# Substitutions in a nanobody modelled against an archaeal PqqD family protein

The starting design was a 118-residue nanobody (VHH) that sat with all three CDR loops against a largely helical face of its target, an archaeal PqqD family protein. Every structure and outcome here reflects a computed view of the interface, and none was measured in a laboratory.

Target sequence: MELEKLYKKGNVARAEDGSLLLVNDDKVAYSVNEVVIMIWDVCNGISFKELVNVIASSSGEDTAQLKPALEGLINEMVEAKLIEIR

Starting nanobody: EVQLVESGGGLVQPGGSLRLSCTASGMIPILNSMGWYRQAPGNQRELAATILDVGTTKYADSVKGRFTISRDKNTVYLQMNSLKPEDTAVYYCHLSEVLTLTGSEEYWGQGTQVTVSS

Numbering is sequential along each chain, without an antibody scheme. In CDR1, binder Ile30 lay against target Gln65, Leu66 and Ala69. In CDR2, binder Leu52, Val54 and Thr56 covered target Glu34, Val35, Met38, Ile39 and Ile55, while binder Lys58 formed a salt bridge with Glu34. In CDR3, binder Ser96, Val98 and Ser104 gathered around target Asn33, and binder Leu101 nestled among target Tyr30, Val32, Glu76, Met77 and Leu82.

Each round altered the nanobody and compared the variant with the parent, the best design up to that point.

## Round 1: p.Ser104Gly

The p.Ser104Gly variant was predicted to be affinity-neutral and was not kept. Removing this CDR3 side chain ended its contact with target Asn33, and the pose shifted. Binder Val98 gained a backbone hydrogen bond to Asn33 while CDR2 lost contacts with target Met38, so gains and losses may have cancelled.

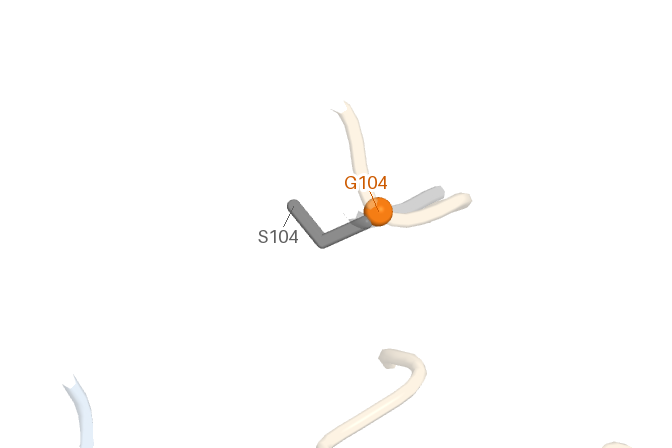
Close-up of p.Ser104Gly with the old binder laid onto the new pose, the old side chain gray and the new orange; target residues, blue in close-ups, are too distant to appear. Dashes in these pictures mark polar contacts in a single prediction; the text goes by what most predictions agree on, which may be fewer bonds.

## Round 2: p.Ser96Glu and p.Gly103Arg

With p.Ser96Glu and p.Gly103Arg, the modelled association seemed to improve, and this variant became the parent. In CDR3, Glu96 preserved serine's hydrogen bond to target Asn33, while Arg103 found no stable partner. Binder Leu31 gained contacts with target Glu61, Leu66 and Leu70, which may have helped, but neither substitution could be credited alone.

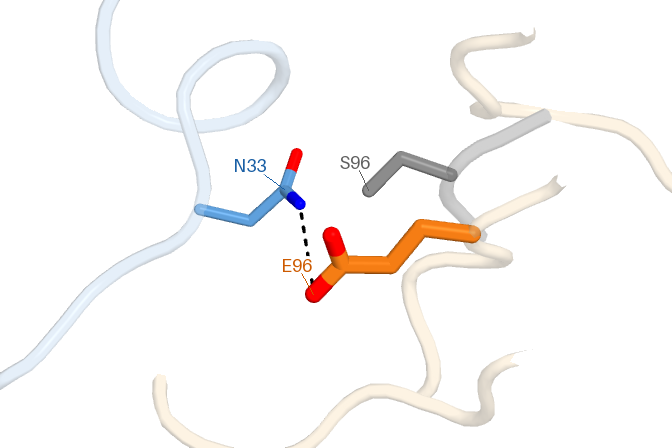
Close-up of p.Ser96Glu with target Asn33.

## Round 3: p.Pro29Asn, p.Asp53Asn, p.Lys58Glu and p.Leu101Tyr

Against the parent, the predicted binding outcome for p.Pro29Asn, p.Asp53Asn, p.Lys58Glu and p.Leu101Tyr was a large loss. Binder Glu58 replaced the salt bridge to target Glu34 with a pairing of like charges, a plausible penalty. Binder Tyr101 reached target Ala80 but lost Val32. Binder Asn53 only grazed the target, and Asn29 made no lasting contact.

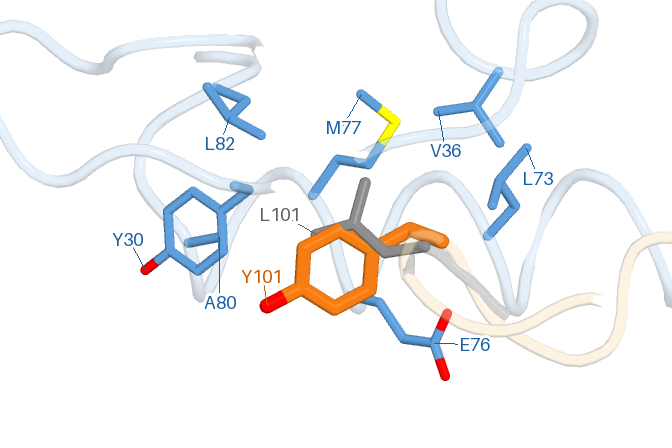
Close-up of p.Leu101Tyr with target Tyr30, Glu76, Met77, Ala80 and Leu82.

## Round 4: p.Leu31Phe and p.Asn32Lys

Following p.Leu31Phe and p.Asn32Lys, the complex showed essentially unchanged predicted binding, and the parent stood. In CDR1, Phe31 extended to target Ile39 and Leu73, and Lys32 formed a salt bridge with target Glu61. These gains were perhaps offset by the loss of position 31's backbone hydrogen bond to Glu61 and some of binder Ile30's packing.

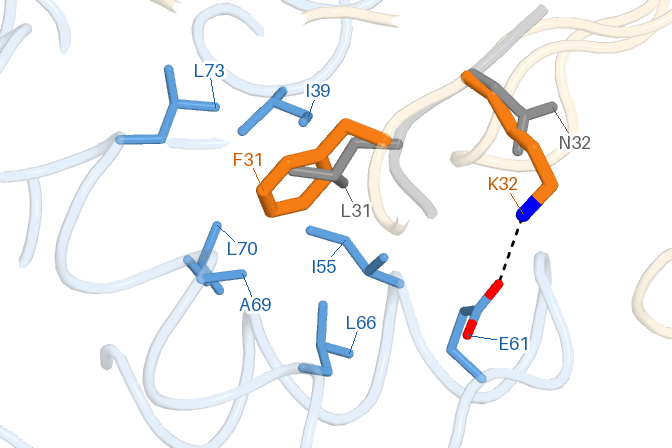
Close-up of p.Leu31Phe and p.Asn32Lys with target Ile39, Glu61, Leu66, Leu70 and Leu73.

## Round 5: p.Asp53Phe

The p.Asp53Phe variant was predicted to enhance affinity and became the parent. In CDR2, Asp53 had held a negative charge close to target Glu61. Phe53 instead lay against target Val35, Met38, Ile55 and Ser59. Relieving repulsion and covering a hydrophobic patch probably outweighed the contacts that binder Leu31 gave up.

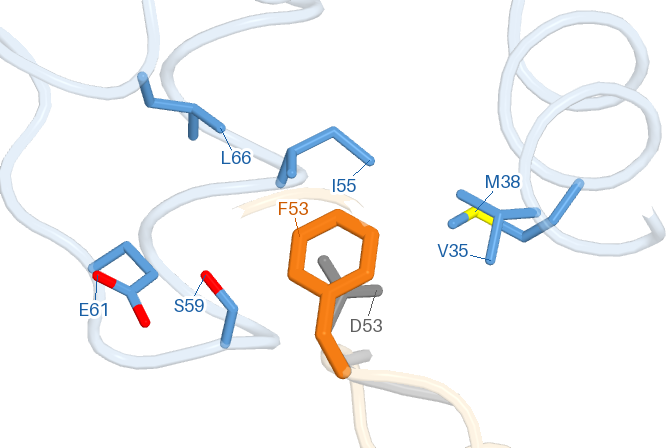
Close-up of p.Asp53Phe with target Val35, Met38, Ile55, Ser59 and Glu61.

## Round 6: p.Thr102Trp

With p.Thr102Trp, the modelled association seemed to deteriorate. In CDR3, Thr102 had rested on target Tyr30, whereas tryptophan only brushed Tyr30 and Ser31. Neighbouring Leu101 also lost target Val32, suggesting that the bulky ring unsettled the loop.

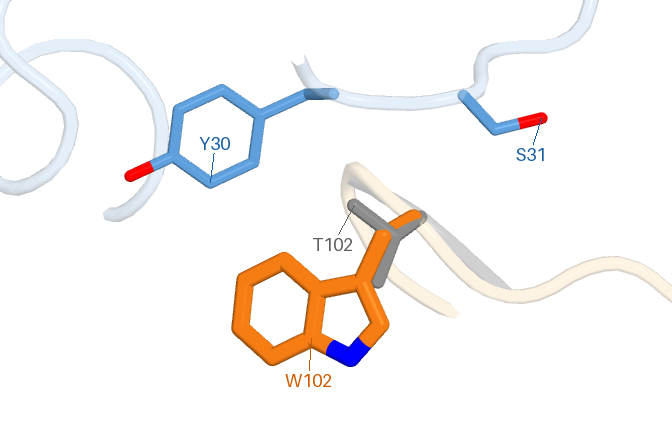
Close-up of p.Thr102Trp with target Tyr30 and Ser31.

## Round 7: p.Leu31Ile, p.Ser33Thr, p.Phe53Leu and p.Val54Gln

The computed binding outcome for p.Leu31Ile, p.Ser33Thr, p.Phe53Leu and p.Val54Gln was a loss. Binder Ile31 reached more hydrophobic residues, and Thr33 remained peripheral. However, binder Leu53 retained only target Ser59, and Gln54 only target Met38. Both lost target Ile55, so thinner CDR2 packing was a likely cause.

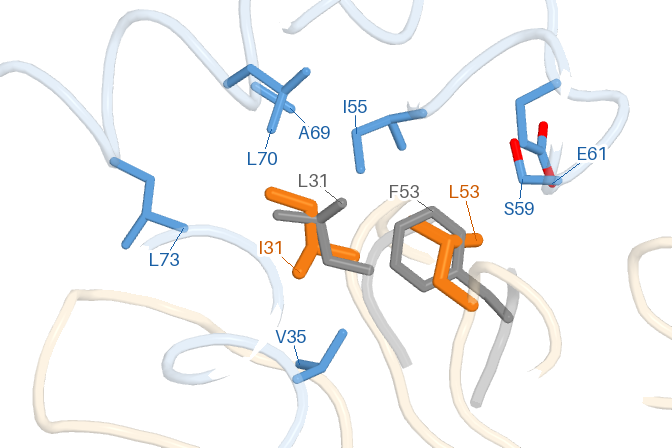
Close-up of p.Leu31Ile and p.Phe53Leu with target Val35, Ile55, Ser59, Ala69 and Leu70.

## Round 8: p.Val54Glu and p.Glu96Tyr

Following p.Val54Glu and p.Glu96Tyr, predicted binding was about the same, and neither was kept. Binder Glu54 held target Met38 but traded Ile55 and Ser58 for Ser59. Binder Tyr96 replaced a hydrogen bond to target Asn33 with packing there and bonds to the backbone of target Glu34 and Val35. Binder Val98 lost contacts, possibly balancing the exchange.

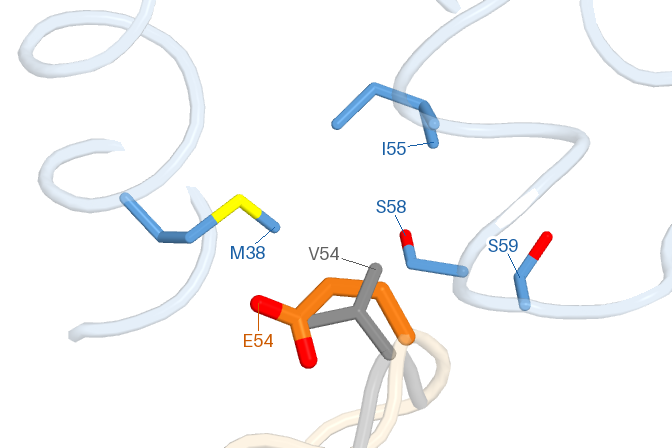
Close-up of p.Val54Glu with target Met38, Ile55, Ser58 and Ser59.

## Round 9: p.Asn32Ser and p.Leu101Tyr

The variant carrying p.Asn32Ser and p.Leu101Tyr was predicted to reduce affinity sharply. Binder position 32 only skimmed target Val35 before and after, while Tyr101 again exchanged target Val32 for Ala80. Tyrosine may have been too large or polar for leucine's site, although it was not tested alone.

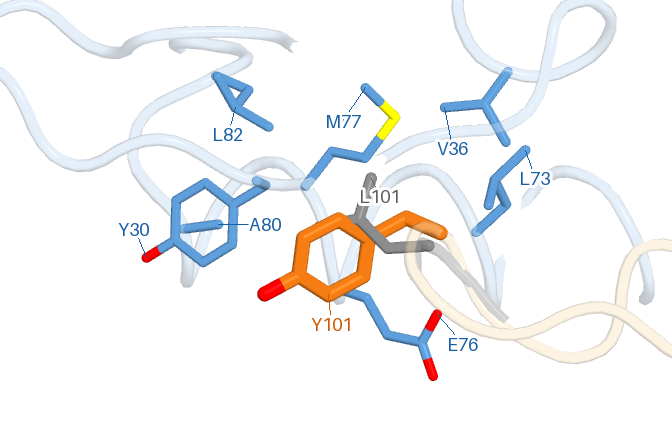
Close-up of p.Leu101Tyr with target Tyr30, Glu76, Met77, Ala80 and Leu82.

## Round 10: p.Leu31Ile, p.Leu52Gly, p.Phe53Leu and p.Thr102Asn

With p.Leu31Ile, p.Leu52Gly, p.Phe53Leu and p.Thr102Asn, the modelled association deteriorated greatly. Binder Gly52 surrendered leucine's contacts with target Glu34, Val35 and Met38, and Leu53 lost target Met38 and Ile55. Binder Ile31 and Asn102 made only glancing contacts. The pose shifted, plausibly because several supports went at once.

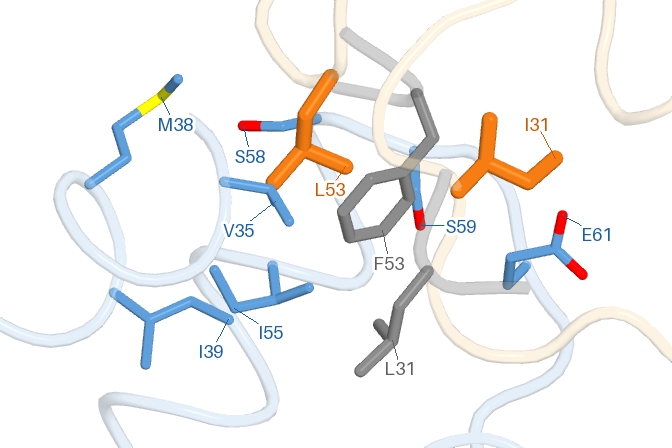
Close-up of p.Phe53Leu and p.Leu31Ile with target Val35, Met38, Ile39, Ile55 and Ser59.

## Round 11: p.Phe53Tyr

The predicted binding outcome for p.Phe53Tyr was a large loss. The ring still met target Val35, Met38 and Ile55 but left Ser59, and binder Leu52 lost Val35. These modest changes did not explain the size of the drop. The added hydroxyl may have been poorly accommodated in nonpolar surroundings.

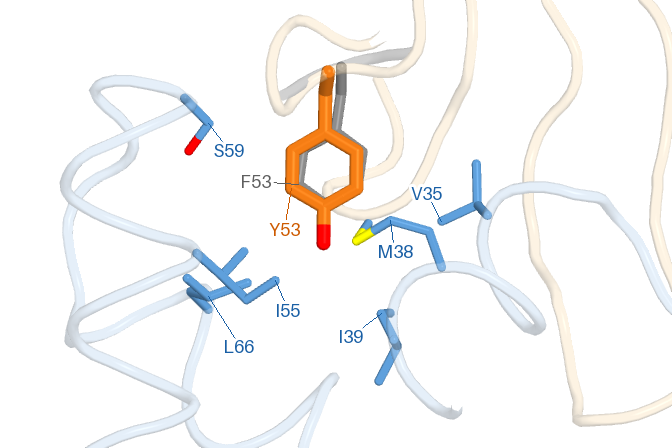
Close-up of p.Phe53Tyr with target Val35, Met38, Ile55 and Ser59.

## Round 12: p.Thr50Tyr, p.Phe53Tyr, p.Val98Phe and p.Leu101Val

Following p.Thr50Tyr, p.Phe53Tyr, p.Val98Phe and p.Leu101Val, predicted binding was severely impaired. No reliable pose emerged, so new contacts could not be assigned. Tyr53 had already been unfavorable alone. In addition, binder Val98, which had touched target Asn33, Val35 and Val36, was enlarged, and the extensively packed Leu101 was shortened.

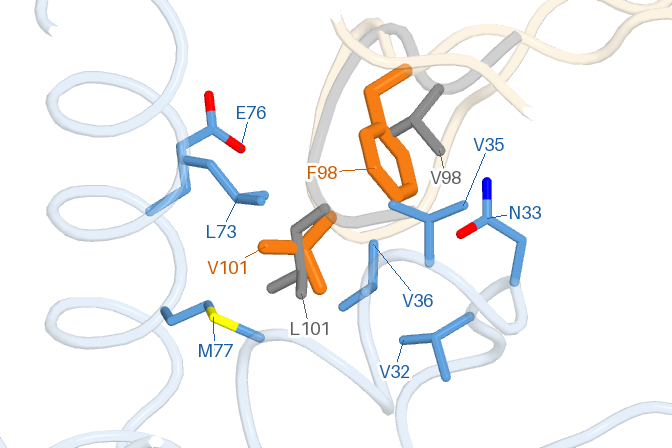
Close-up of p.Leu101Val and p.Val98Phe with target Val32, Asn33, Val35, Val36 and Met77.

## Round 13: p.Ser33Phe, p.Val98Asp, p.Thr100Asn and p.Leu101Val

The variant with p.Ser33Phe, p.Val98Asp, p.Thr100Asn and p.Leu101Val was predicted to reduce affinity greatly, and its placement was also uncertain. Binder positions 33 and 100 had been peripheral. Likelier causes were the shortened side chain at 101 and the charge at 98, where valine had adjoined two target valines.

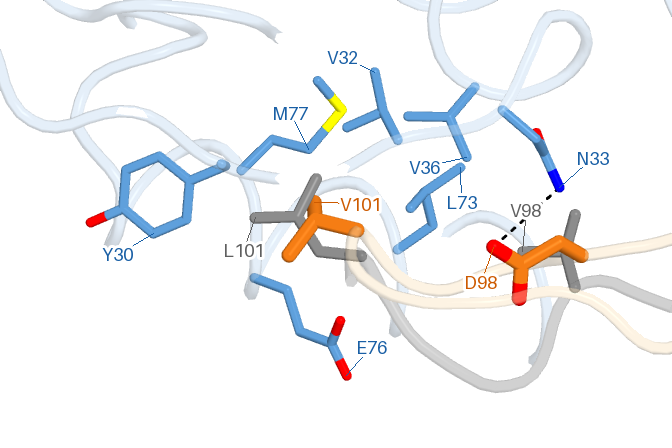
Close-up of p.Leu101Val and p.Val98Asp with target Tyr30, Val32, Asn33, Val36 and Met77.

## Round 14: p.Ile30Val, p.Ser33Arg, p.Leu52Asp and p.Glu96Arg

With p.Ile30Val, p.Ser33Arg, p.Leu52Asp and p.Glu96Arg, the modelled association weakened markedly. Binder Arg33 gained a salt bridge to target Glu34, but Asp52 scarcely reached the hydrophobic surface that leucine had covered. Binder Arg96 lost the hydrogen bond to target Asn33, and Val30 lost target Gln65. The new charge pair apparently could not compensate.

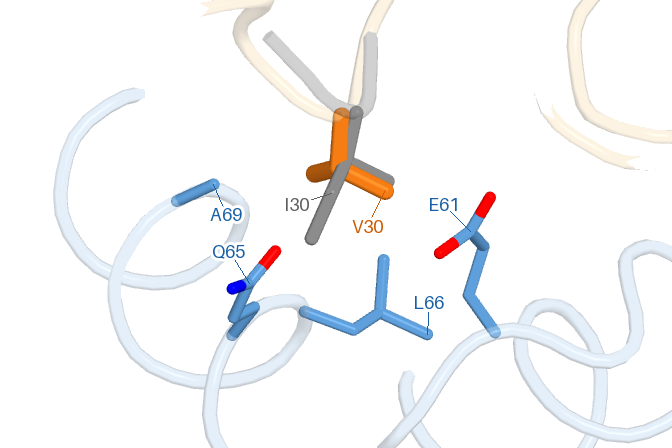
Close-up of p.Ile30Val with target Glu61, Gln65, Leu66 and Ala69.

## Round 15: p.Ile30Phe and p.Leu52Arg

The computed binding outcome for p.Ile30Phe and p.Leu52Arg was a large loss. Binder Phe30 kept isoleucine's partners, target Glu61, Gln65 and Leu66. Binder Arg52 formed a salt bridge with target Glu34 but abandoned Val35 and Met38, suggesting that nonpolar packing mattered more at this position.

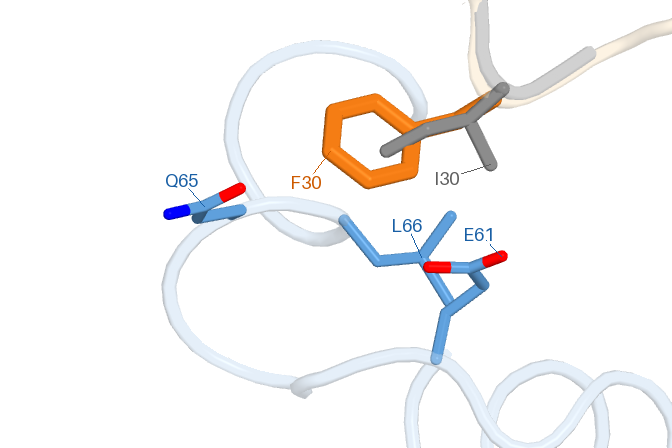
Close-up of p.Ile30Phe with target Glu61, Gln65 and Leu66.

## Round 16: p.Asn32Ser, p.Ser33Glu, p.Glu97Ala and p.Thr100Gly

Following p.Asn32Ser, p.Ser33Glu, p.Glu97Ala and p.Thr100Gly, the complex showed improved predicted binding, and the variant became the parent. Binder Glu33 hydrogen-bonded to target Asn33, which serine had only grazed, and binder Arg103 now formed a salt bridge with target Glu76. Binder Ser32, Ala97 and Gly100 made little or no contact. No substitution was isolated, but the presence of Ser32 here strengthened the case against Tyr101 in round 9.

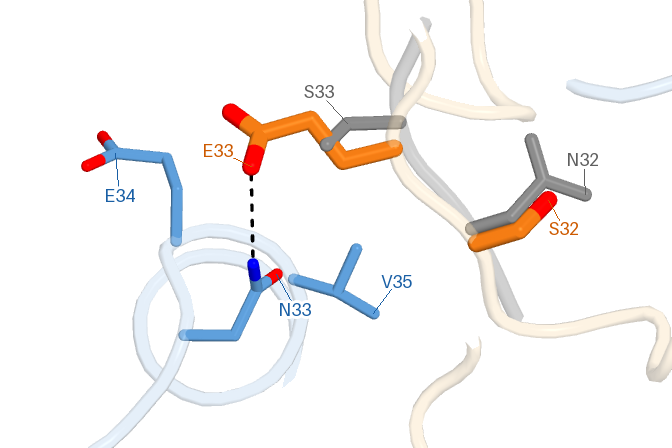
Close-up of p.Ser33Glu and p.Asn32Ser with target Asn33, Glu34 and Val35.

## Round 17: p.Ile30Leu and p.Leu31Ile

The variant with p.Ile30Leu and p.Leu31Ile was predicted to reduce affinity. Binder Leu30 kept the same partners, Ile31 exchanged target Leu70 for Val35, and binder Leu52 lost target Glu34. Side-chain branching may have mattered, but these small shifts gave no clear explanation.

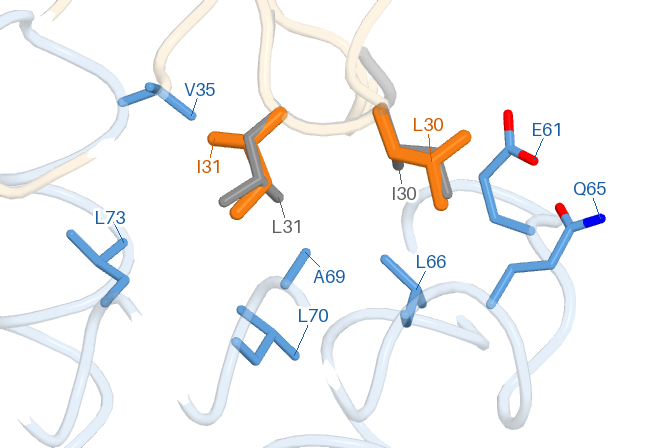
Close-up of p.Leu31Ile and p.Ile30Leu with target Val35, Gln65, Leu66, Ala69 and Leu70.

## The resulting design

The best design came from round 16 and carried p.Asn32Ser, p.Ser33Glu, p.Asp53Phe, p.Ser96Glu, p.Glu97Ala, p.Thr100Gly and p.Gly103Arg. It was predicted to bind far better than the starting nanobody. Its interface was modelled with confidence and included a salt bridge from framework Lys73 to target Glu61.

Final nanobody: EVQLVESGGGLVQPGGSLRLSCTASGMIPILSEMGWYRQAPGNQRELAATILFVGTTKYADSVKGRFTISRDKNTVYLQMNSLKPEDTAVYYCHLEAVLGLTRSEEYWGQGTQVTVSS

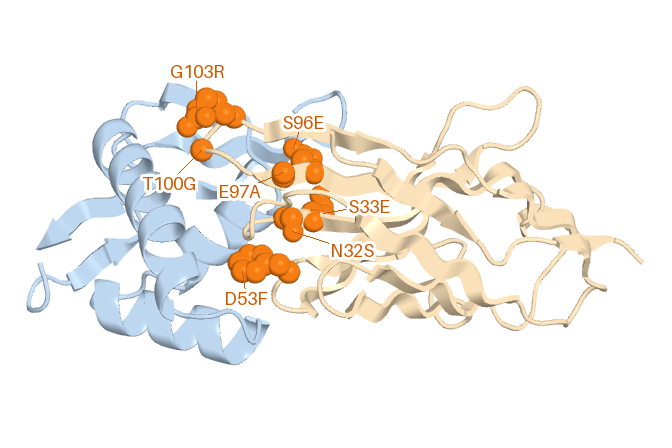
The whole final complex, with the target pale blue, the binder pale orange and side chains differing from the start as orange spheres.

## What the predictions favored

The predictions favored nonpolar coverage of target Val35, Met38 and Ile55 by binder Leu52 and Phe53, with the clearest evidence for phenylalanine over aspartate or tyrosine at 53. They also favored Leu101 among target Tyr30, Val32, Met77 and Leu82, flanked by compact Val98 and Thr102. Binder Ile30 and Leu31 covered the target helix around Leu66 and Leu70.

Around this core, the preferred design offered hydrogen bonds to target Asn33 from binder Glu33 and Glu96, and positive charges to target Glu61 and Glu76 from binder Lys73 and Arg103.

The predictions argued against a hydroxyl on the ring at binder position 53 and against tryptophan at 102. On the weaker evidence of combined substitutions, they also disfavored glycine or charge at 52, tyrosine or valine at 101, isoleucine at 31, and an acid at 58 facing target Glu34. Variants that gained a salt bridge while giving up hydrophobic packing on target Val35 and Met38 fared poorly.